Biochemist: A glutamate sits on a helix among the alanines, leucines and prolines of this site, on an EthD domain-containing protein from Actinomycetes. The binder is an antibody Fv, numbered sequentially along each chain.

The target is: MVYQLTALYHHPDDVAAFEKHYTETHVPLTLALPGIRSLDVQRLGPGLDGSEPAYHQVVTLTFDSAEAVAQALATPAGETVLADIPNAAPNGVEILAGEVRSHL

The starting design is: VH: QVQLVQSGAEVKETGESLNISCKVSGNISILTFVSWVRQMPGNGLEWMGRINLYILDTNYRPSFQGHVTISADKSTSTAYLQWRSLKASDTAMYYCARKKFDLVRVRPGNLLTEIWGQGTMVTVSS VL: EIVMTQSPLTLPVTPGAPASISCRSSQSHPNPVANLPIDWYLQKPGQSPQLLIYLVSYRASGVPDRFSGSGSGTDFTLKISRVEAEDVGVYYCMQSHGISDFGQGTRLEIK

Folding the sequences together gives this model.
């Protein structure tokens, strides 16, 4: 069983500035979290009906457990990631969490 | 306006043990921390250490490690600061502070809240 | 441990005048793309400390907009655009990377 955080990023006002900061700053900080297994960014395109997406991107972080997430965020690396969230998400981000059940 | 509730003032002698408490209101998240801060008479603030209330992991200023113990009880949402053997130099005001990160709907300006206790005066006579 | 050095240590201010408090850290953030998480506190006479500014520049809830914070690297500043009588007390900066370290405090006085 693995545990995932799902971050839903609202559309930024300045997409180029968002992509630069996210890629050059926030991703490296997040990858430094102890126990992180993966970081996957889904840049959203048009919906299956051609509609504009409600969010700019969806990011999935994978850990071994909820405890692993708590331990990671309590470290200095975790403090650094948390401190950068306002810079990485100028129009906000929603964060969901849960265990993953695979059906393959 | 909301304050954490700390245990009452203590008058003790050197060598005695002491346990003071800090009641944290509200739900405990994975990002709920309690710090202990000392203020000796006439002096500034001195961070002693903190505990994460979810995993119970602690982090101490090196000068306090081994002299005090920080702990918590998740079922009562209470943090503790403990001495096995008080010294006269432990005479001070002790504050607890709860820091909480909101990760559900994060906005610039709404990431962090912090609430302090009223303080616990500890007087240690030799 | 990071040494936080405040300047000035005592700050007498005429009511209505601006005030500025400097805080310098002995180190910058060990990760070069990050800044130290600097918080500012006010302890009014006889009261518990209260958070004014967190993460260098964000005002805590209920803090008047006459308070602002700025800085980067090792140099940080708290500004009060117009000092009021209720602003009297001791101001502390604090860095929070790893352990936390308070500055020695700045006592703001009304002249």
């Amino acid at each position: 069983m693995v545990y995932q955080l799902t971050a839903l990023y609202h559309h930024p006002d300045d997409v180029a500035a968002f992509e630069k900061h996210y890629t050059e700053t926030h991703v490296p900080l997040t990858l430094a979290l102890p126990g992180i297994r993966s970081l996957d960014v889904q840049r959203l395109g048009p919906g299956l009906d051609g509609s504009e997406p409600a969010y700019h991107q969806v990011v999935t972080l994978t850990f071994d457990s909820a405890e692993a997430v708590a331990q990671a965020l309590a470290t200095p690396a975790g403090e650094t990631v948390l401190a950068d969230i306002p810079n990485a998400a100028p129009n906000g981000v929603e964060i969901l969490a849960g265990e993953v059940r695979s059906h393959l | 306006q909301v304050q954490l509730v700390q245990s009452g003032a203590e008058v003790k002698e050197t060598g005695e043990s002491l346990n003071i408490s800090c009641k944290v209101s509200g739900n405990i998240s994975i990002l709920t921390f309690v710090s202990w801060v000392r203020q000796m008479p006439g002096n500034g603030l001195e961070w002693m250490g903190r505990i994460n209330l979810y995993i119970l992991d602690t982090n101490y200023r090196p000068s306090f490690q081994g002299h005090v113990t920080i702990s918590a009880d998740k079922s009562t949402s209470t943090a503790y600061l403990q001495w096995r053997s008080l010294k006269a130099s432990d005479t001070a005001m002790y504050y607890c502070a709860r820091k909480k990160f909101d990760l559900v709907r994060v906005r610039p300006g709404n990431l962090l809240t912090e609430i302090w206790g009223q303080g616990t005066m500890v007087t240690v006579s030799s | 441990e990071i040494v936080m050095t405040q300047s000035p240590l005592t700050l007498p201010v005429t009511p209505g005048a601006p005030a500025s408090i400097s805080c310098r850290s002995s180190q910058s953030h060990p990760n070069p793309v990050a800044n130290l998480p600097i918080d500012w506190y006010l302890q009014k006479p006889g009261q518990s400390p209260q958070l004014l500014i967190y993460l260098v520049s964000y005002r805590a809830s209920g803090v008047p907009d006459r308070f602002s914070g700025s800085g980067s690297g090792t140099d940080f500043t708290l500004k009060i655009s117009r000092v009021e009588a209720e602003d009297v007390g001791v101001y502390y900066c604090m860095q929070s990377h790893g352990i936390s370290d308070f500055g020695q405090g700045t006592r703001l006085e009304i002249k």

Structural biologist: That is target Glu79, which forms a salt bridge with heavy-chain Arg50. Every structure and binding verdict here comes from computation, not experiment.

Biochemist: Is light-chain H97F enhancing, neutral or detrimental?

Structural biologist: Neutral, by prediction. Either ring rests against target Pro76, so histidine's polarity seems dispensable here.

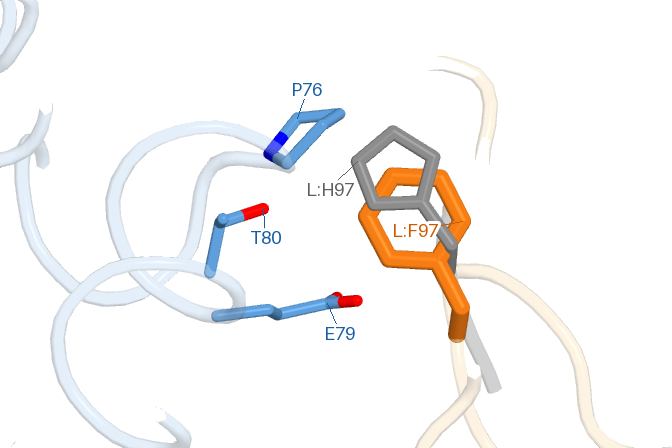
Light-chain H97F near target Pro76, Glu79 and Thr80, with the old side chain gray, the new orange and the target blue. Throughout, dashed lines are the polar contacts of just the one model drawn; the text goes by what most predictions agree on, which may be fewer bonds.

Biochemist: Weaker or stronger with heavy-chain I30Y plus light-chain H97K and G98I?

Structural biologist: Far weaker, as modelled. Tyr30 adds target Ala66 and Ile98 adds target Thr75 and Pro76, but Lys97 leaves that proline and heavy-chain Tyr54 loses target Ala70. The added bulk may disturb existing packing.

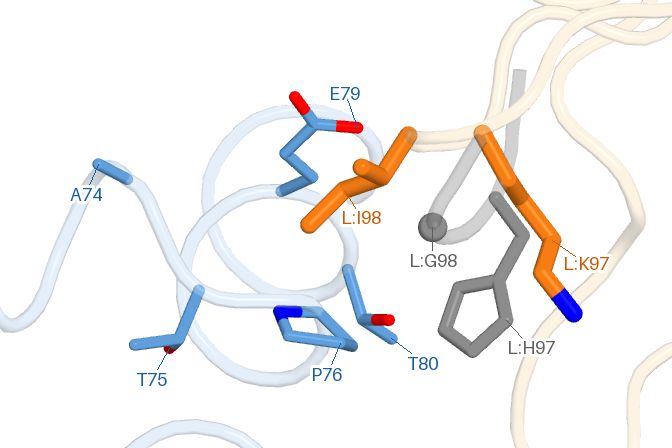
Light-chain G98I and H97K near target Thr75, Pro76 and Glu79.

Biochemist: Which binds more tightly, heavy-chain L31V or the current lead?

Structural biologist: Neither; their predictions look equivalent. The shorter valine keeps target Leu73 and gives up target Leu82, apparently at little cost.

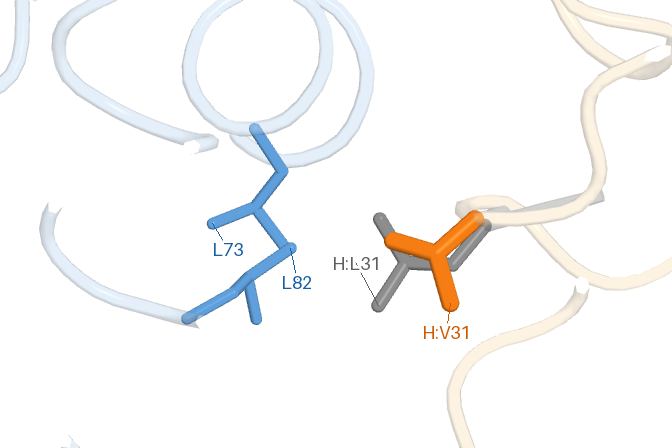
Heavy-chain L31V with target Leu73 and Leu82.

Biochemist: Is heavy-chain L111Y an improvement?

Structural biologist: Yes, a predicted improvement, and it becomes the current lead. Leucine touches only target Pro86. Tyrosine also reaches target Leu82 and Ile85 and hydrogen-bonds to the Leu82 backbone, while light-chain Tyr58 gains a bond to the backbone of target Asn87. A hydroxyl-tipped ring plausibly suits this greasy patch with accessible backbone.

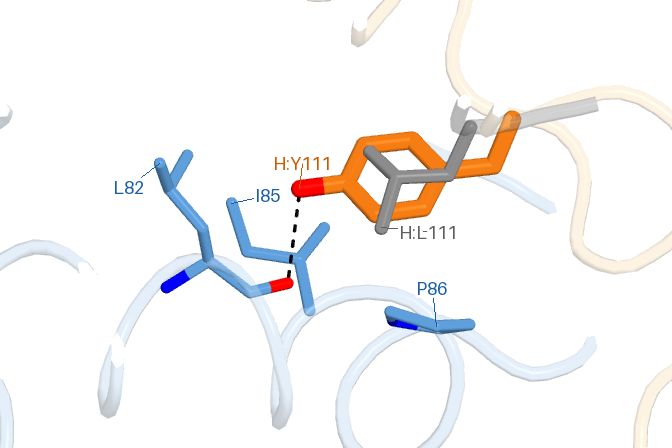
Heavy-chain L111Y with target Leu82, Ile85 and Pro86.

Biochemist: How would you classify light-chain S96G?

Structural biologist: As neutral in the model. Serine and glycine both merely graze target Glu79.

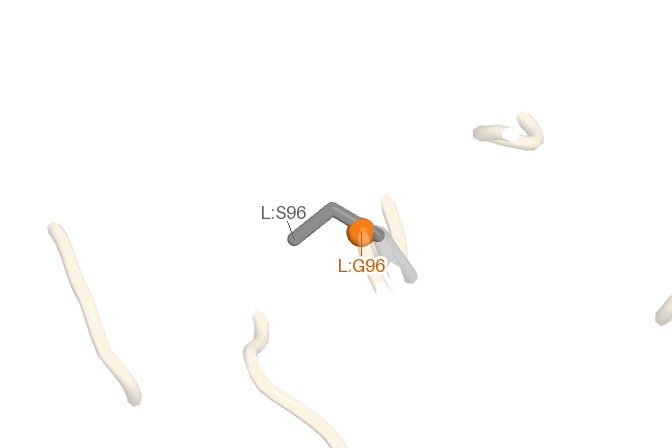
Light-chain S96G, with no target residue close enough to draw.

Biochemist: Weaker or stronger with light-chain I99T?

Structural biologist: Neither, by prediction. Neither side chain makes lasting contact with the target.

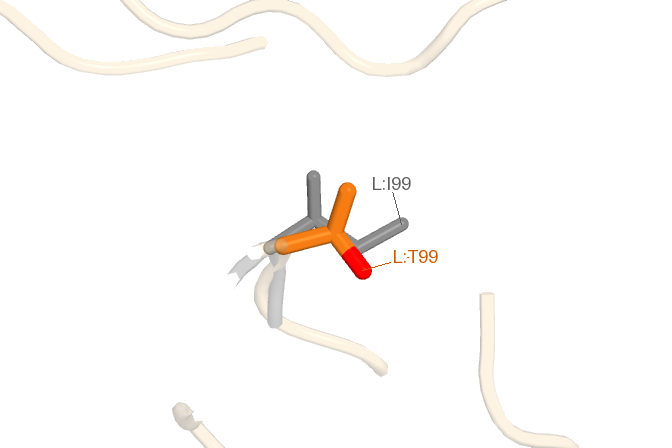
Light-chain I99T, with no target residue within drawing range.

Biochemist: Compare heavy-chain I30H and I55W plus light-chain G98V with the current lead. Which binds more tightly?

Structural biologist: The lead, by a wide computed margin. The variant shifts on the target: position 30 trades target Ala70 for Tyr3, Trp55 moves from the helix to target Glu99, and Val98 loses the backbone bond to target Glu79. The larger residues may not fit the original arrangement, though none can be blamed individually.

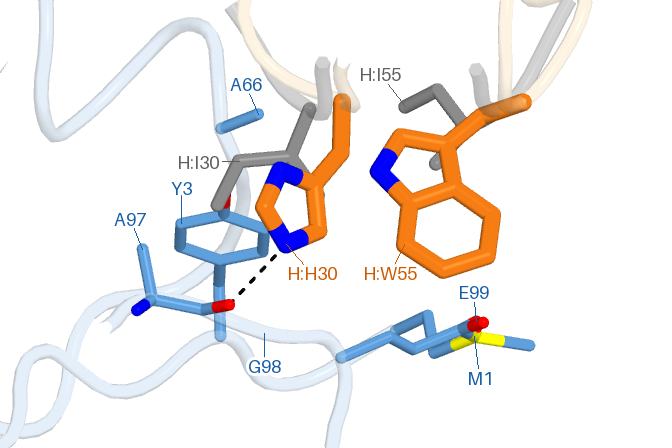
Heavy-chain I30H and I55W near target Tyr3 and Glu99, with the old binder laid onto the new pose.

Biochemist: Do light-chain V33F, A34P and S96N improve on the current lead?

Structural biologist: No, they are a predicted step backward. Val33 nestles against target Thr25 and Leu29, whereas phenylalanine, perhaps too large, only brushes them. Pro34 gains target Thr80 and Asn96 stays peripheral, but light-chain Tyr58 loses its bond to target Asn87.

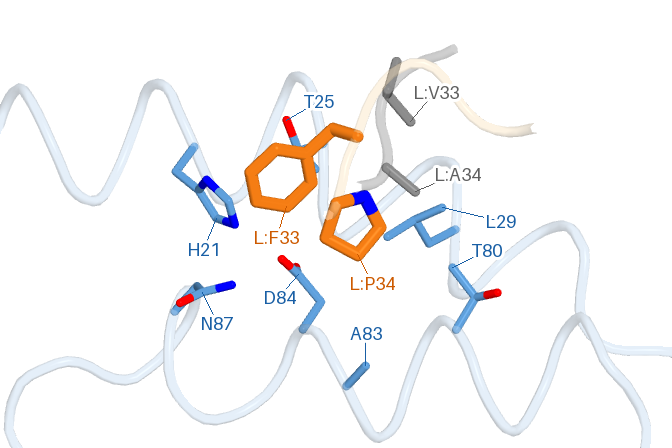
Light-chain V33F and A34P near target Thr25, Leu29 and Thr80.

Biochemist: Classify heavy-chain P108V with light-chain V33I and A34K.

Structural biologist: Detrimental, as computed. Val108 loosens proline's contact with target Pro90, Ile33 exchanges target Thr25 for Asp84, and Lys34 reaches target Asn87. Light-chain Tyr58 again loses its bond there, so the new contacts may not repay the old.

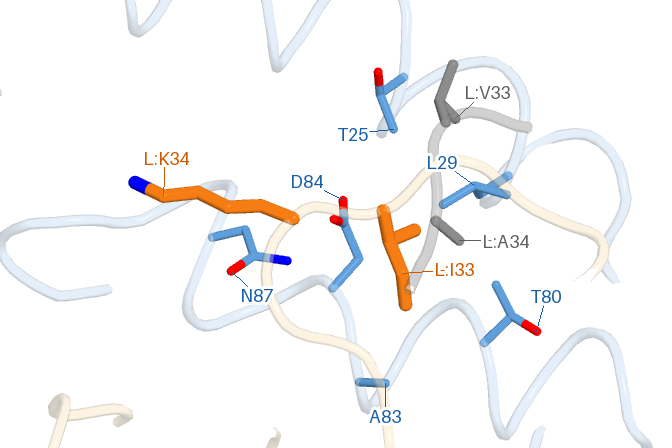
Light-chain V33I and A34K near target Leu29, Asp84 and Asn87, with the old binder laid onto the new pose.

Biochemist: Weaker or stronger with heavy-chain K100V plus light-chain P37I and S96G?

Structural biologist: Stronger, by prediction, and all three join the current lead. Pro37 hardly reaches target Ala83, while isoleucine lies against both it and target Glu79. Light-chain Val33 replaces light-chain His29 against target Thr80. Better helix coverage is a plausible cause, since S96G alone is neutral, but Val100 could help indirectly despite having no steady target contact.

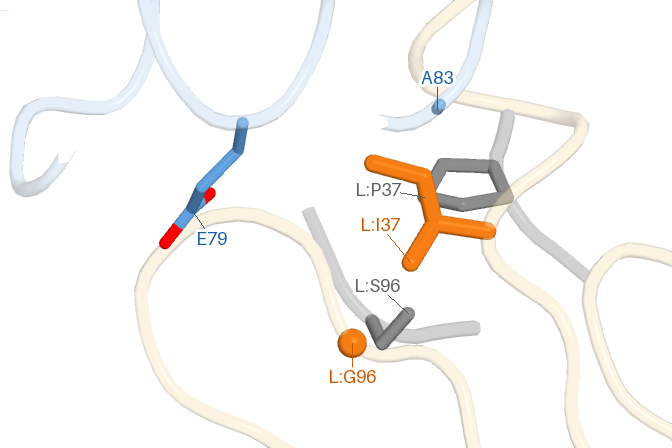
Light-chain P37I and S96G with target Glu79 and Ala83.

Biochemist: Which binds more tightly, this lead or a variant with heavy-chain Y111L and light-chain L36E and H97F?

Structural biologist: Neither; they look equivalent in the model. Leu111 surrenders tyrosine's contacts with target Leu82. Glu36 gains a hydrogen bond to target Asn87, and Phe97 swaps a bond to target Glu79 for broader packing. Those gains may offset the loss.

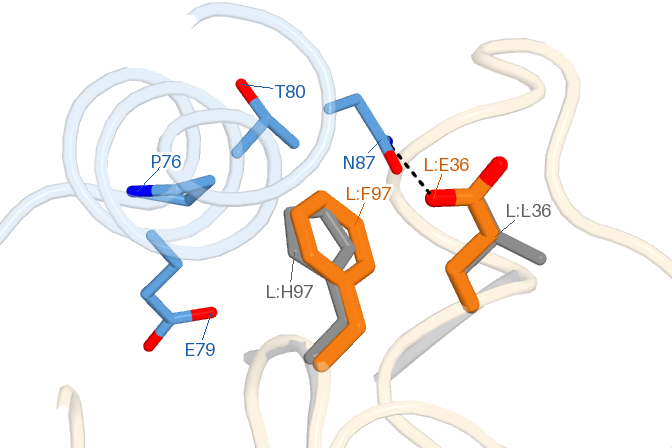
Light-chain H97F and L36E with target Pro76, Glu79, Thr80 and Asn87.

Biochemist: Is heavy-chain L31Y an improvement?

Structural biologist: No, it is predicted to be on par. Tyrosine covers target Leu73 and Leu82 just as leucine does, suggesting some freedom in size here.

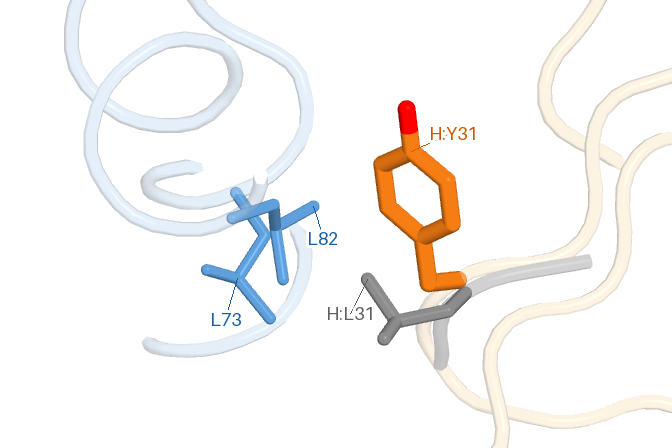
Heavy-chain L31Y with target Leu73 and Leu82.

Biochemist: How would you classify the trial of heavy-chain L31N and P108W with light-chain Y58D?

Structural biologist: Detrimental, in the prediction. Asn31 lets go of target Leu73 and Leu82, Trp108 leaves target Pro86 and Pro90, and Asp58 loses target Pro86 and Asn87. Shedding so much nonpolar contact at once probably explains it.

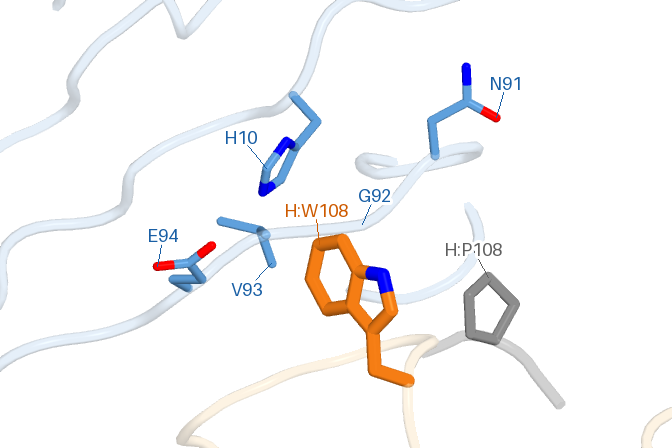
Heavy-chain P108W near target His10 and Gly92, with the old binder laid onto the new pose.

Biochemist: Weaker or stronger with heavy-chain I30Y, R50F and R107L?

Structural biologist: Much weaker, as computed. Tyr30 adds target Leu73, but Phe50 cannot keep the salt bridge to target Glu79, and Leu107 drops the hydrogen bond to target His10. Leaving the glutamate without its countercharge is a likely cost, though this trial doesn't isolate it.

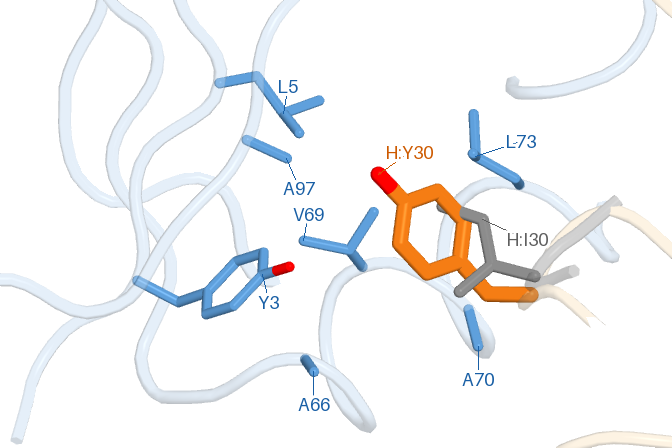
Heavy-chain I30Y near target Val69, Ala70 and Leu73.

Biochemist: Compare heavy-chain V106I plus light-chain N31D and V33P with the current lead. Which holds more tightly?

Structural biologist: The lead is expected to, by far. Ile106 still touches target Ile85 and Val93 but loses valine's backbone pairing with Val93, perhaps because the extra carbon displaces the loop. Pro33 gives up close packing against target Leu29, Thr80 and Asp84, and Asp31 loses an already faint contact.

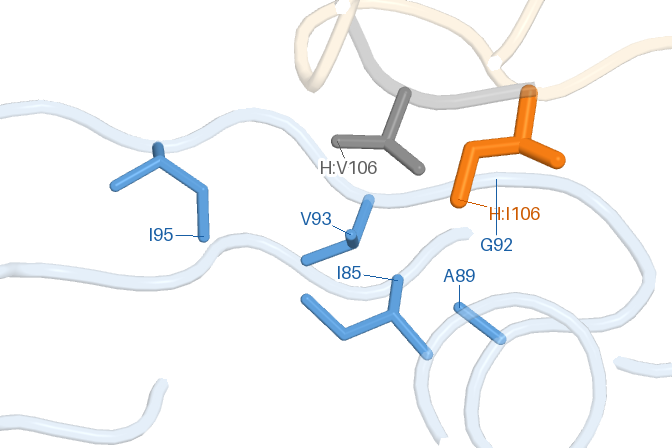
Heavy-chain V106I near target Ile85, Val93 and Ile95.

Biochemist: Are heavy-chain F101I and Y111F with light-chain I37L an improvement?

Structural biologist: No, a modelled step backward. Leu37 keeps isoleucine's partners, but Ile101 only skims target Leu82, and Phe111, lacking the hydroxyl, loses both its bond and its packing there. Uncovering that leucine may be the cost.

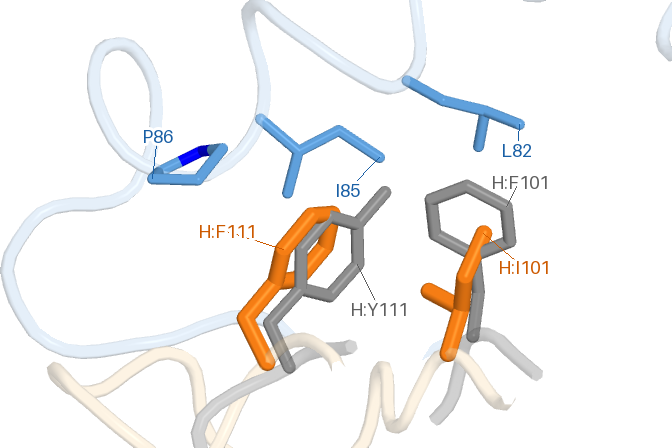
Heavy-chain Y111F and F101I with target Leu82, Ile85 and Pro86.

Biochemist: Are heavy-chain Y54F and P108E with light-chain Y58H enhancing, neutral or detrimental?

Structural biologist: Neutral, by prediction. Phe54 keeps target Glu67 and Ala70 and adds Ala66. Yet Glu108 leaves target Pro86 and Pro90, His58 loses the bond to target Asn87, and heavy-chain Val104 unpairs from target Ile95. The contacts don't explain why this costs so little.

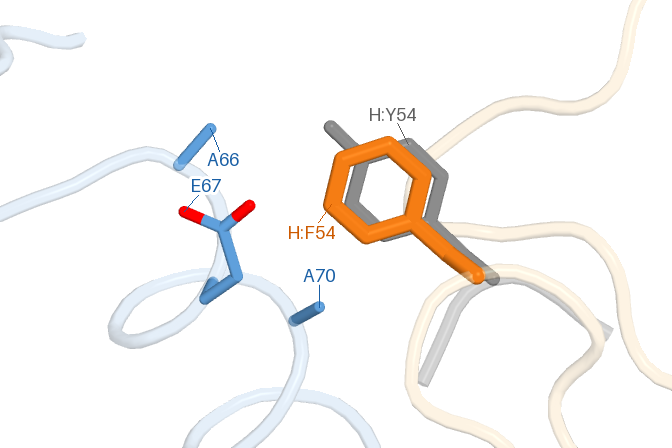
Heavy-chain Y54F with target Ala66, Glu67 and Ala70.

Biochemist: Which design comes out best overall?

Structural biologist: The one carrying the mutations heavy-chain K100V and L111Y and light-chain P37I and S96G. It is predicted to bind far better than the start, with a confidently modelled interface.

Its sequence is: VH: QVQLVQSGAEVKETGESLNISCKVSGNISILTFVSWVRQMPGNGLEWMGRINLYILDTNYRPSFQGHVTISADKSTSTAYLQWRSLKASDTAMYYCARKVFDLVRVRPGNYLTEIWGQGTMVTVSS VL: EIVMTQSPLTLPVTPGAPASISCRSSQSHPNPVANLIIDWYLQKPGQSPQLLIYLVSYRASGVPDRFSGSGSGTDFTLKISRVEAEDVGVYYCMQGHGISDFGQGTRLEIK

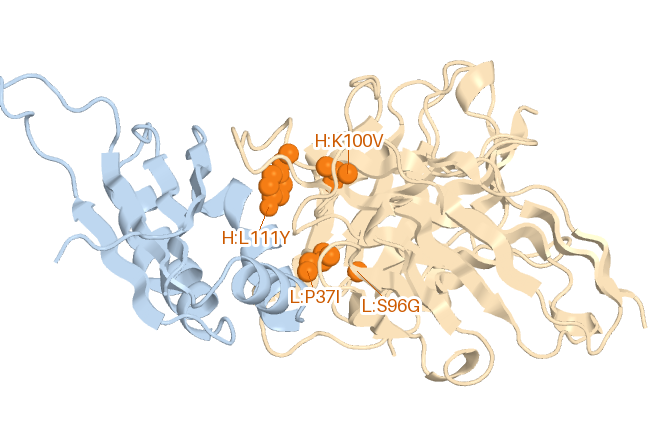
The whole final complex, with the target pale blue, the binder pale orange and side chains that differ from the start as orange spheres.

Biochemist: So what does this target want from a binder?

Structural biologist: The predictions favor nonpolar cover for its helices, with well-placed polar partners. Around target Leu82, that means aromatic heavy-chain Phe101 and Tyr111, whose hydroxyl reaches the backbone, with leucine, valine or tyrosine at heavy-chain 31 against neighbouring target Leu73. Around target Glu79, it means positively charged heavy-chain Arg50, aliphatic light-chain Ile37 and tiny light-chain Gly98. Along target Val93 to Ile95, they favor backbone pairing from heavy-chain Leu103, Val104 and a compact Val106.

They disfavor aromatics at heavy-chain 30, bulk at light-chain 98, replacing light-chain Val33, and losing the salt bridge or the pairing with target Val93, although each of those warnings comes from mutations made in combination.